# Computed effects of sequence changes in a nanobody against a bacterial copper chaperone

The target is a copper chaperone from Bacteroidota, shown here as a sequence that may be one domain of the full protein.

Target sequence: MSEFKFKTNINCNNCIRSVSGFIEEVPHLEKWEVNTDHQNKILNVVGDGLSAEAIIEAVEDAGYDIEIIKE

Starting nanobody sequence: QVQLQESGGGLVQAGGSLRLSCAASGNDEPFFEMGWYRQAPGKERELVASIFAKGGAIYADSVKGRFTISRDNAKNTVYLQMNSLKPEDTAVYYCAALDLAHRHAPYFDASAFDYWGQGTQVTVSS

Predicted structure:
Amino acid sequence: MSEFKFKTNINCNNCIRSVSGFIEEVPHLEKWEVNTDHQNKILNVVGDGLSAEAIIEAVEDAGYDIEIIKE
Amino acid sequence: QVQLQESGGGLVQAGGSLRLSCAASGNDEPFFEMGWYRQAPGKERELVASIFAKGGAIYADSVKGRFTISRDNAKNTVYLQMNSLKPEDTAVYYCAALDLAHRHAPYFDASAFDYWGQGTQVTVSS
């Protein structure tokens, strides 16, 4: 089970809706959420066999910035 | 034929809690987005919260921190946990769903939901 956190600039409801059209299609994604209350707008994703690079590509294709948080 | 059935509404004192449920039937594929709208007398229907198939959620600013949307795809059901209720939350609450086939990006008009329930009344007394 893979779990990744990213800082992003996904900062509004329409932004979340736009990203949803790309991220929901990422293979092996099981759950995702964006916490827009944080300064960094944290995206959290979970999935068995999930690729962090696939998430990055999906968010960038939606037109938003994203950077993995190492921990 | 798709049907959405709301339950869990009622009368509650300010500061109280309610949990709304919306069970869907008649759809062949999971809905792309399910959510809750509300309409108070003399006001326009407004988004309360919505959730996508794999989790991402949207909340109106007026309910953030008090309401939580969740979804159980196995039961084809969406829930709205409403805490710290205020008199201004009084409204008819409608369940809404967007078909997976209609998820084409970009879409920004939340009023374009395909299916609606008949509504459940929530009344918050002071």

Both the complex structures and the binding outcomes below were computed, not measured in an experiment. Residues are numbered sequentially along each chain as shown, so nanobody positions do not follow an antibody numbering scheme.

## p.Gly56Asn

The parent sequence, meaning the best design so far, was at this point the starting nanobody. Once p.Gly56Asn was introduced, the interaction between the binder and the target was predicted to weaken by a large margin. Gly56 sits in CDR2, where its backbone hydrogen-bonded to the backbone of target Trp32, a residue in a strand. The asparagine could not be placed with confidence in the modelled complex, so its contacts cannot be described. One plausible reason is that a larger, polar side chain does not suit a place where glycine lets the two backbones come together. The change was not kept.

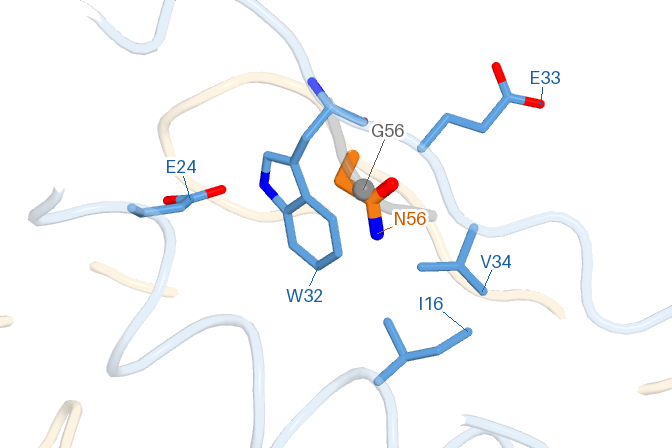
Close-up of p.Gly56Asn with target residues Ile16, Glu24, Trp32, Glu33 and Val34; the old side chain is gray, the new one orange and the target's residues blue. Dashes in these pictures mark polar contacts in a single prediction; the discussion ignores those that don't recur across predictions.

## p.Gly56Leu

With p.Gly56Leu, made on the same parent sequence, the binder was expected to bind far less tightly. The position is again the CDR2 glycine whose backbone paired with that of target Trp32. Leucine is nonpolar, unlike asparagine, and could in principle have suited the indole ring of Trp32. Its modelled position was also too uncertain to interpret, however, so no replacement contact can be claimed. Since a polar and a nonpolar side chain fared similarly here, size may matter more than polarity. The parent sequence still carried Gly56.

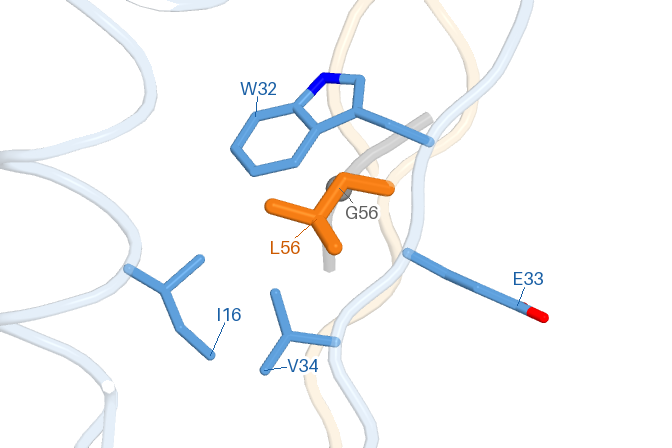
Close-up of p.Gly56Leu with target residues Ile16, Trp32, Glu33 and Val34.

## p.Gly56Phe

Due to p.Gly56Phe, the interaction was predicted to be severely undermined. Unlike the two previous variants, this one gave a readable pose at position 56. The phenylalanine lay against target Ile16, Trp32, Glu33 and Val34, a much larger contact than glycine had made. The cost appeared at the neighboring CDR2 residue, Lys54, which lost its side-chain hydrogen bond to the backbone of Glu24 and its backbone pairing with Trp32. The bulky ring may have gained its own contacts at the expense of the loop's polar ones. The starting nanobody remained the parent sequence.

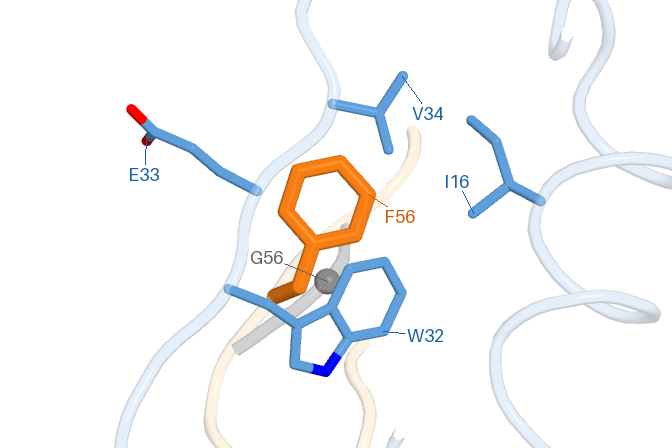
Close-up of p.Gly56Phe with target residues Ile16, Trp32, Glu33 and Val34.

## p.Tyr59Asp + p.Tyr107Ala

If p.Tyr59Asp + p.Tyr107Ala were made, binding of this binder to the target would probably be all but untouched. Tyr59, in CDR2, used its backbone to hydrogen-bond with target Asn13, and Asp59 kept that bond. Tyr107, in CDR3, had rested its ring on target Arg17, while the much smaller Ala107 made only slight contact there. The retained bond does not depend on side-chain identity, which may help explain the tolerance at position 59. Because the two changes were tested together, opposing effects cannot be excluded. Neither was carried forward.

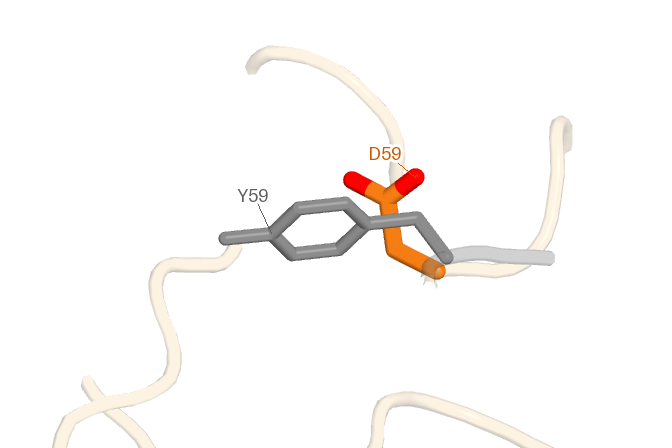
Close-up of p.Tyr59Asp, where no target residue is close enough to be drawn.

## p.Gly55Phe

Where p.Gly55Phe was made, this binder's predicted affinity climbed. Gly55, in CDR2, had made only marginal contact with target Glu24 and Trp32. Phe55 instead lay against Lys31, in the same target strand as Trp32. Two further contacts appeared away from the substitution: the backbone of Ala53 hydrogen-bonded to Glu24, and Lys64 formed a salt bridge with target Asp37. A likely contribution is the added nonpolar surface, which can cover the long hydrocarbon part of a lysine side chain. This change was kept, and the parent sequence now carried Phe55.

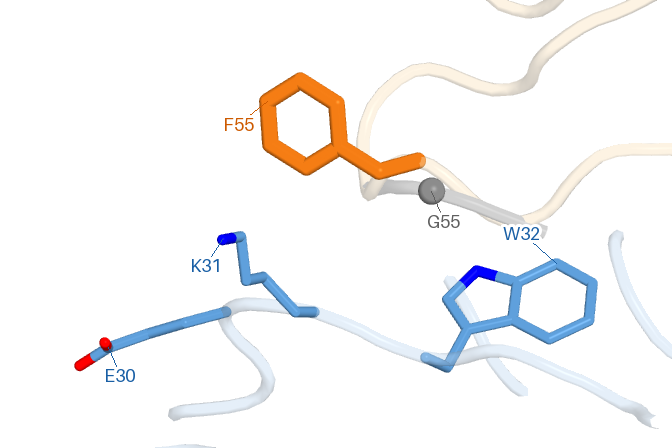
Close-up of p.Gly55Phe with target residues Glu30, Lys31 and Trp32.

## p.Tyr107Ile

p.Tyr107Ile was predicted to make binding much weaker. In the parent sequence with Phe55, Tyr107 in CDR3 made only light contact with target Arg17. Ile107 packed more fully against that same arginine, so the local contact does not account for the result. The losses lay elsewhere: the Ala53 backbone hydrogen bond to Glu24 and the salt bridge between Lys64 and Asp37 were both gone. Those missing polar contacts may explain part of the drop, although the model does not show how a CDR3 change would cause them. Tyr107 was retained.

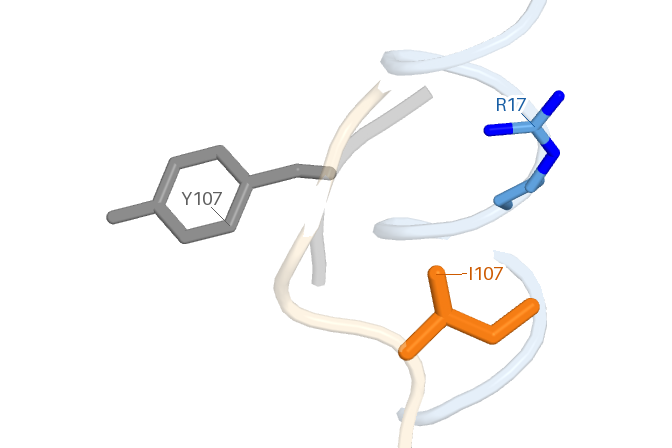
Close-up of p.Tyr107Ile with target residue Arg17, the old binder laid onto the new pose.

## p.Phe52Tyr

Once p.Phe52Tyr was introduced, the interaction between the nanobody and the target was predicted to weaken greatly. Phe52, in CDR2, packed on target Arg17 and Ser20, which lie in a helix, and on Trp32 in the strand. Tyr52 kept its contacts with Ser20 and Trp32 but no longer packed on Arg17. The nearby Phe55 also lost its contact with Lys31. Tyrosine differs from phenylalanine only by a hydroxyl group, so the added polarity or the small increase in size was probably unwelcome in this packed spot. Phe52 stayed in the parent sequence.

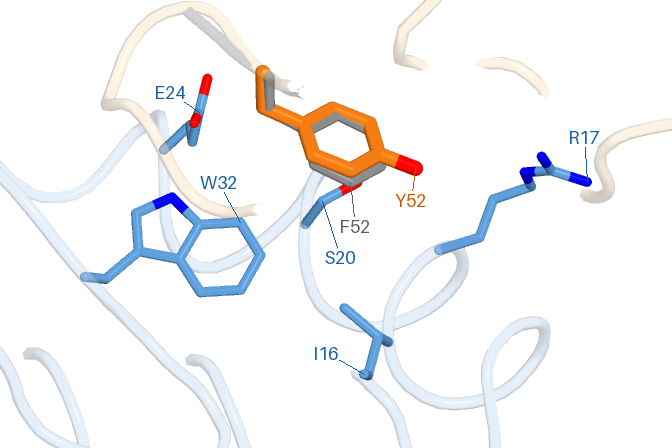
Close-up of p.Phe52Tyr with target residues Ile16, Arg17, Ser20, Glu24 and Trp32.

## p.Phe52Trp

With p.Phe52Trp, the binder was expected to bind far less tightly. The phenylalanine being replaced bridged the target's helix and strand through Arg17, Ser20 and Trp32. Tryptophan is also aromatic, but it is considerably larger, and its placement in the model was not reliable enough to assign contacts. The extra bulk may not fit where the phenylalanine ring did, though without a dependable pose this remains a tentative reading. The parent sequence was unchanged, with Phe52 and Phe55 both in place.

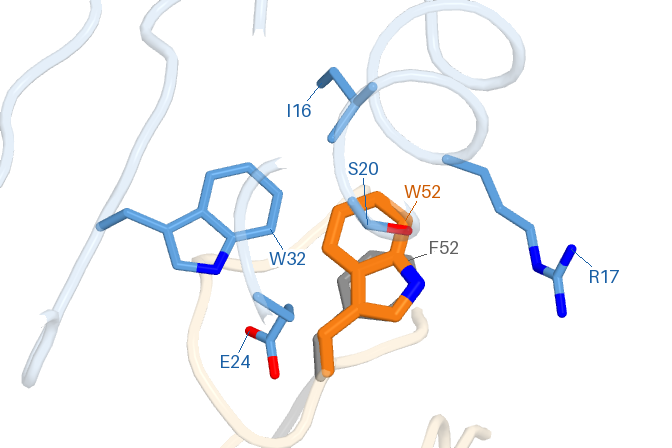
Close-up of p.Phe52Trp with target residues Ile16, Arg17, Ser20, Glu24 and Trp32, the variant laid onto the earlier design's pose.

## p.Phe52Leu + p.Ala53Ile

Due to p.Phe52Leu + p.Ala53Ile, the interaction was predicted to be severely undermined. Leu52 packed only on target Arg17, giving up the contacts that Phe52 had made with Ser20 and Trp32. At position 53, the backbone hydrogen bond to Glu24 was replaced by side-chain packing on the same residue. Phe55 moved off Lys31 and onto Ile16, Trp32 and Glu33, while the Gly56 backbone bond to Trp32 and the Lys64 salt bridge with Asp37 disappeared. The lost polar contacts probably outweighed the new packing. The two changes were not separated, so neither can be singled out, and neither was kept.

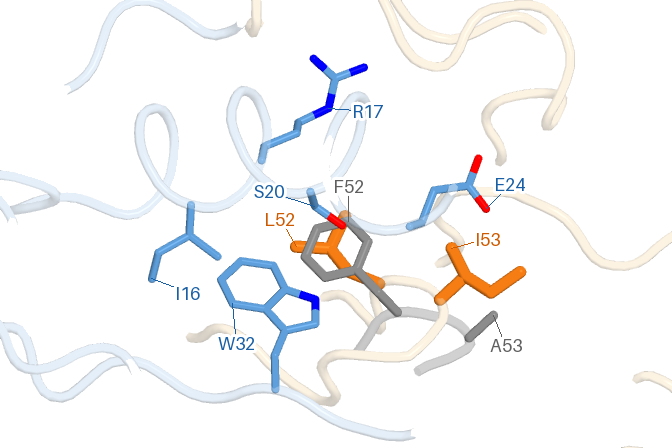
Close-up of p.Phe52Leu + p.Ala53Ile with target residues Ile16, Arg17, Ser20, Glu24 and Trp32.

## p.Leu98Ile

If p.Leu98Ile were made, binding of this binder to the target would probably be compromised, though less drastically than in the previous variant. Leu98 lies in CDR3 and had no steady contact with the target. Ile98 came just close enough to touch target Arg17 lightly. The two side chains are both nonpolar and have the same number of atoms, differing only in where they branch. The contacts do not explain the result. Leu98 was retained.

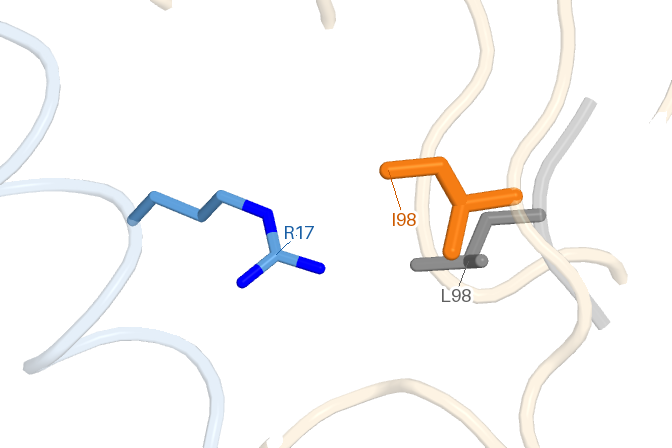
Close-up of p.Leu98Ile with target residue Arg17.

## p.Phe32His + p.Ile58Leu

Where p.Phe32His + p.Ile58Leu were made, this binder's predicted affinity climbed. Phe32, in CDR1, had packed on target Ser20 and Glu24. His32 kept both contacts and added a hydrogen bond to Ser20. In CDR2, Ile58 had packed on Asn13 and Ile16, and Leu58 covered Arg17 as well. One contact was lost, between His104 of the binder and target Gly21. Histidine is both aromatic and polar, which suits a site offering a serine and a glutamate. The improvement belongs to the pair, since neither change was tested alone. Both were carried forward, joining Phe55 in the parent sequence.

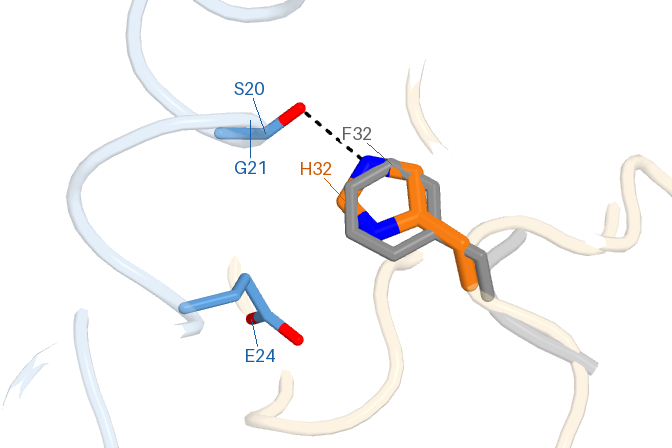
Close-up of p.Phe32His with target residues Ser20, Gly21 and Glu24.

## p.Ala53Ile + p.His102Lys

p.Ala53Ile + p.His102Lys was predicted to make binding much weaker. Ala53 had hydrogen-bonded to target Glu24 through its backbone, whereas Ile53 only grazed that residue. Position 102, in CDR3, had no steady target contact before or after the change. Some contacts were gained: His32 and the Lys54 side chain each hydrogen-bonded at Glu24, the latter to its backbone, and Phe55 reached Ile16. Others were lost, namely Phe52 with Trp32, Phe55 with Lys31 and Leu58 with Arg17. The bulkier isoleucine may have disturbed CDR2, but a contribution from Lys102 cannot be ruled out. Neither change was kept.

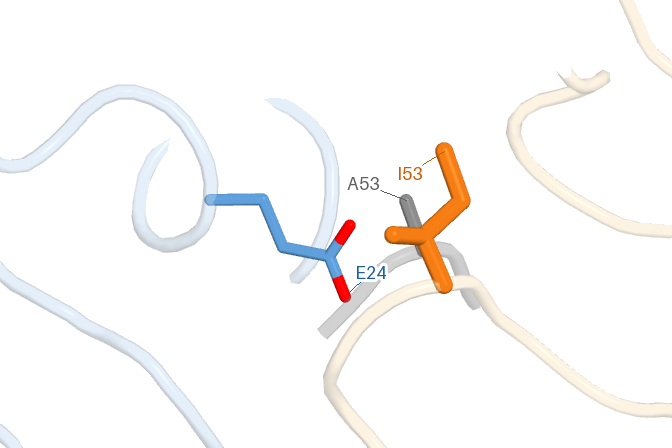
Close-up of p.Ala53Ile with target residue Glu24.

## p.Phe55Leu

Once p.Phe55Leu was introduced, the interaction between the nanobody and the target was predicted to persist essentially unaltered. Phe55, the CDR2 residue resting on target Lys31, was replaced by a smaller side chain with no aromatic ring. Leu55 packed on the same lysine. This suggests that nonpolar surface is what matters at this position and that an aromatic ring is not essential. With no predicted advantage over phenylalanine, leucine was not adopted, and the parent sequence kept Phe55.

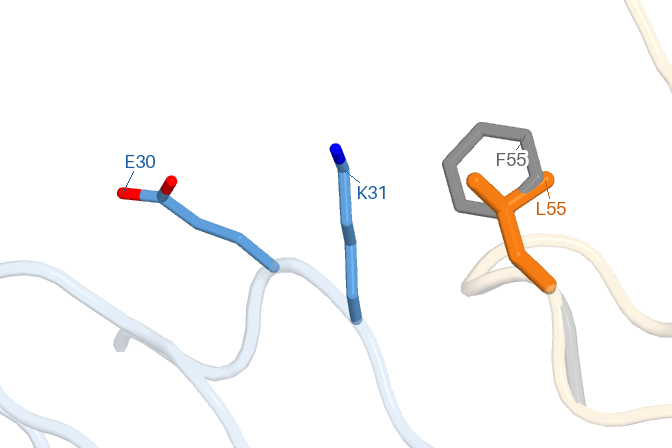
Close-up of p.Phe55Leu with target residues Glu30 and Lys31.

## p.Gly56Ala

With p.Gly56Ala, the binder was expected to bind more tightly. This is the CDR2 position where asparagine, leucine and phenylalanine had each been tried in the starting nanobody. Alanine preserved the backbone hydrogen bond to target Trp32, and its side chain also packed on that tryptophan. A single methyl group is probably small enough to leave the backbone pairing intact while adding a little nonpolar contact, which the three larger side chains did not manage. The change was kept, so the parent sequence now carried His32, Phe55, Ala56 and Leu58.

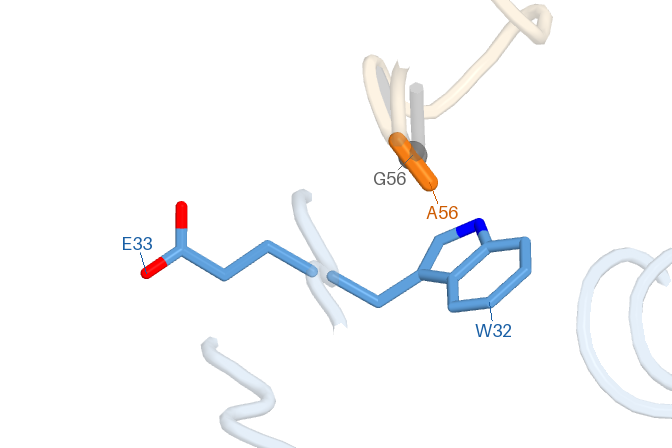
Close-up of p.Gly56Ala with target residues Trp32 and Glu33.

## p.Tyr59Lys

Due to p.Tyr59Lys, the interaction was predicted to be largely undisturbed. Tyr59, near the end of the CDR2 contact region, met the target through its backbone, which hydrogen-bonded to Asn13. Lys59 made the same backbone bond. Replacing a neutral aromatic side chain with a flexible, positively charged one therefore changed little, presumably because the side chain itself contributes little to the contact. Tyrosine remained in the parent sequence.

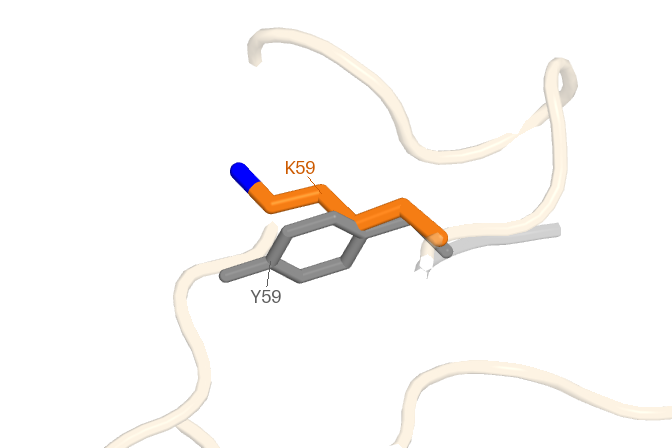
Close-up of p.Tyr59Lys, where no target residue is close enough to be drawn.

## p.Tyr59Thr + p.Tyr107Gly

If p.Tyr59Thr + p.Tyr107Gly were made, binding of this binder to the target would probably be nearly untouched. Thr59 kept the backbone hydrogen bond to target Asn13. In CDR3, Tyr107 had packed on Arg17, while Gly107, with no side chain to offer, made only slight contact with Asn14. The tyrosine's packing may therefore add little to predicted binding, although the paired test leaves room for compensating effects. Neither change was carried forward.

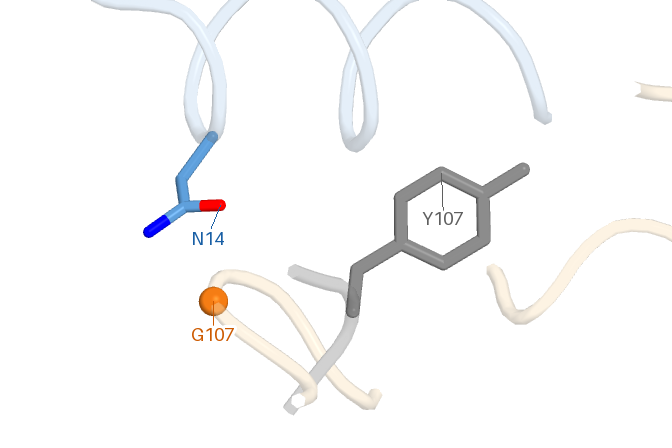
Close-up of p.Tyr107Gly with target residue Asn14, the old binder laid onto the new pose.

## p.Glu33Gln

Where p.Glu33Gln was made, this binder's predicted affinity slipped a long way. Glu33, in CDR1, formed a salt bridge with target Arg17. Gln33 is almost the same size but carries no charge, and it made only faint contact with the arginine. Elsewhere, the Tyr59 backbone bond to Asn13 and the packing of Arg103 on Phe22 were lost. Phe52 gained contact with Ile16, and Arg103 gained a salt bridge with Glu25, but these did not make up the difference. The loss of a negative charge facing Arg17 is the likeliest reason. Glu33 was retained.

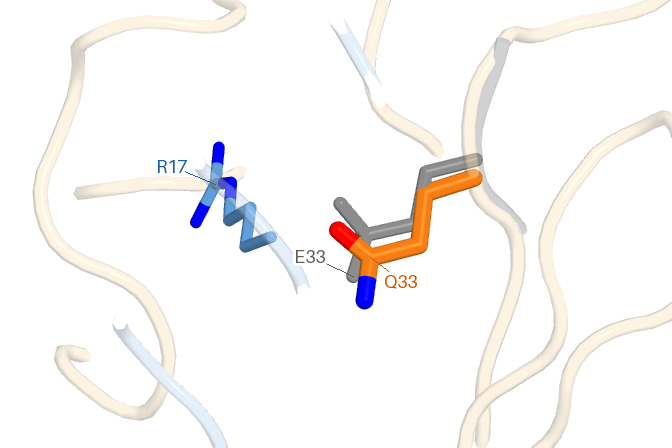
Close-up of p.Glu33Gln with target residue Arg17.

## p.Lys54Thr + p.Arg103His

p.Lys54Thr + p.Arg103His was predicted to make binding much weaker. Lys54, in CDR2, packed on target Glu24, Leu29 and Glu30, and its side chain hydrogen-bonded to the backbone of Leu29. Thr54 kept the backbone pairing with Trp32 and still hydrogen-bonded to Glu24, but lost its contacts with Leu29 and Glu30. In CDR3, Arg103 had hydrogen-bonded to the backbone of Gly21 and packed on Gly21 and Phe22, whereas His103 only brushed Gly21 and Glu25. Both replacements are shorter than the originals, which may explain the reduced reach. Their separate contributions remain unknown, and neither was kept.

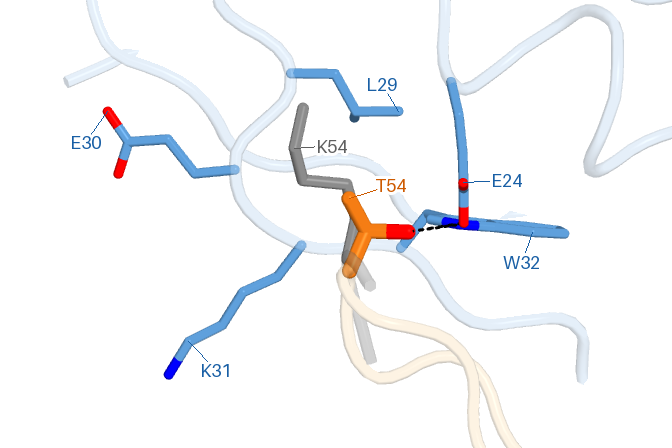
Close-up of p.Lys54Thr with target residues Glu24, Leu29, Glu30, Lys31 and Trp32.

## p.Phe52Trp + p.Lys54His

Once p.Phe52Trp + p.Lys54His was introduced, the interaction between the nanobody and the target was predicted to weaken drastically. The parent's Phe52 packed on target Arg17, Ser20 and Trp32, and its Lys54 contacted Glu24, Leu29, Glu30 and Trp32. Neither new side chain could be positioned dependably, so the fate of those contacts is unclear. Tryptophan at position 52 had fared equally poorly by itself in an earlier parent sequence, so it may account for much of the result. What histidine did at position 54 cannot be separated out. The parent sequence was left as it stood.

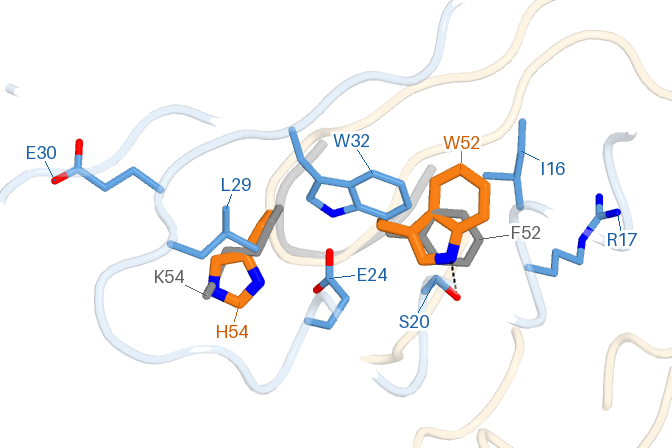
Close-up of p.Lys54His + p.Phe52Trp with target residues Ile16, Arg17, Ser20, Glu24, Leu29, Glu30 and Trp32.

## The best design

The best design overall was the parent sequence reached with p.Gly56Ala. It combined p.Phe32His + p.Gly55Phe + p.Gly56Ala + p.Ile58Leu and was predicted to bind far better than the starting nanobody.

Final nanobody sequence: QVQLQESGGGLVQAGGSLRLSCAASGNDEPFHEMGWYRQAPGKERELVASIFAKFAALYADSVKGRFTISRDNAKNTVYLQMNSLKPEDTAVYYCAALDLAHRHAPYFDASAFDYWGQGTQVTVSS

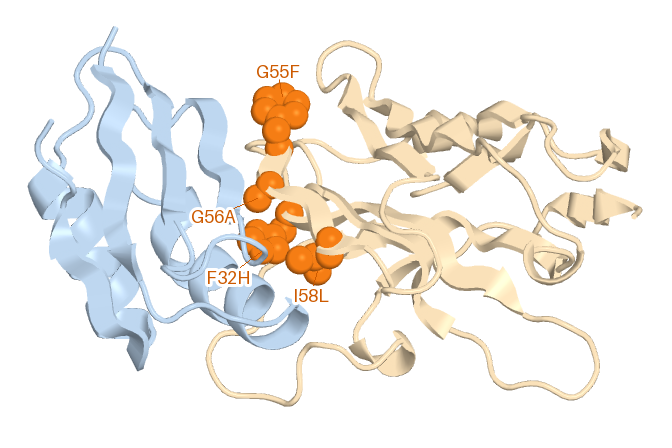
The whole final complex, with the target in pale blue, the binder in pale orange and the side chains that differ from the starting design as orange spheres.

## What this target wants from a binder

The predictions favor a CDR2 loop that fits closely between the target's helix, around Arg17, Ser20 and Glu24, and its strand, around Lys31 and Trp32. Position 52 favors phenylalanine: tyrosine and tryptophan were each predicted to be much worse, as was leucine when paired with a change at position 53. Position 55 favors a sizable nonpolar side chain over Lys31, with phenylalanine and leucine predicted to be about equal. Position 56 favors alanine, and anything as large as asparagine, leucine or phenylalanine is best avoided.

Charge matters most clearly at position 33, where glutamate faces Arg17 and neutral glutamine was predicted to be a poor substitute. Lysine at 54 and arginine at 103 appear worth keeping for their contacts with Glu24, Leu29 and Glu30, and with Gly21 and Phe22, but they were altered only alongside other changes. Alanine at 53 carries the same caution: isoleucine there appeared in two poor variants, each time with a partner. Histidine at 32 and leucine at 58 are favored as a pair.

Position 59 is permissive, as its contact runs through the backbone. Position 107 seems to tolerate small residues, judging from paired changes, yet isoleucine was predicted to be harmful. Leucine at 98 is best left alone, even though its contacts do not show why.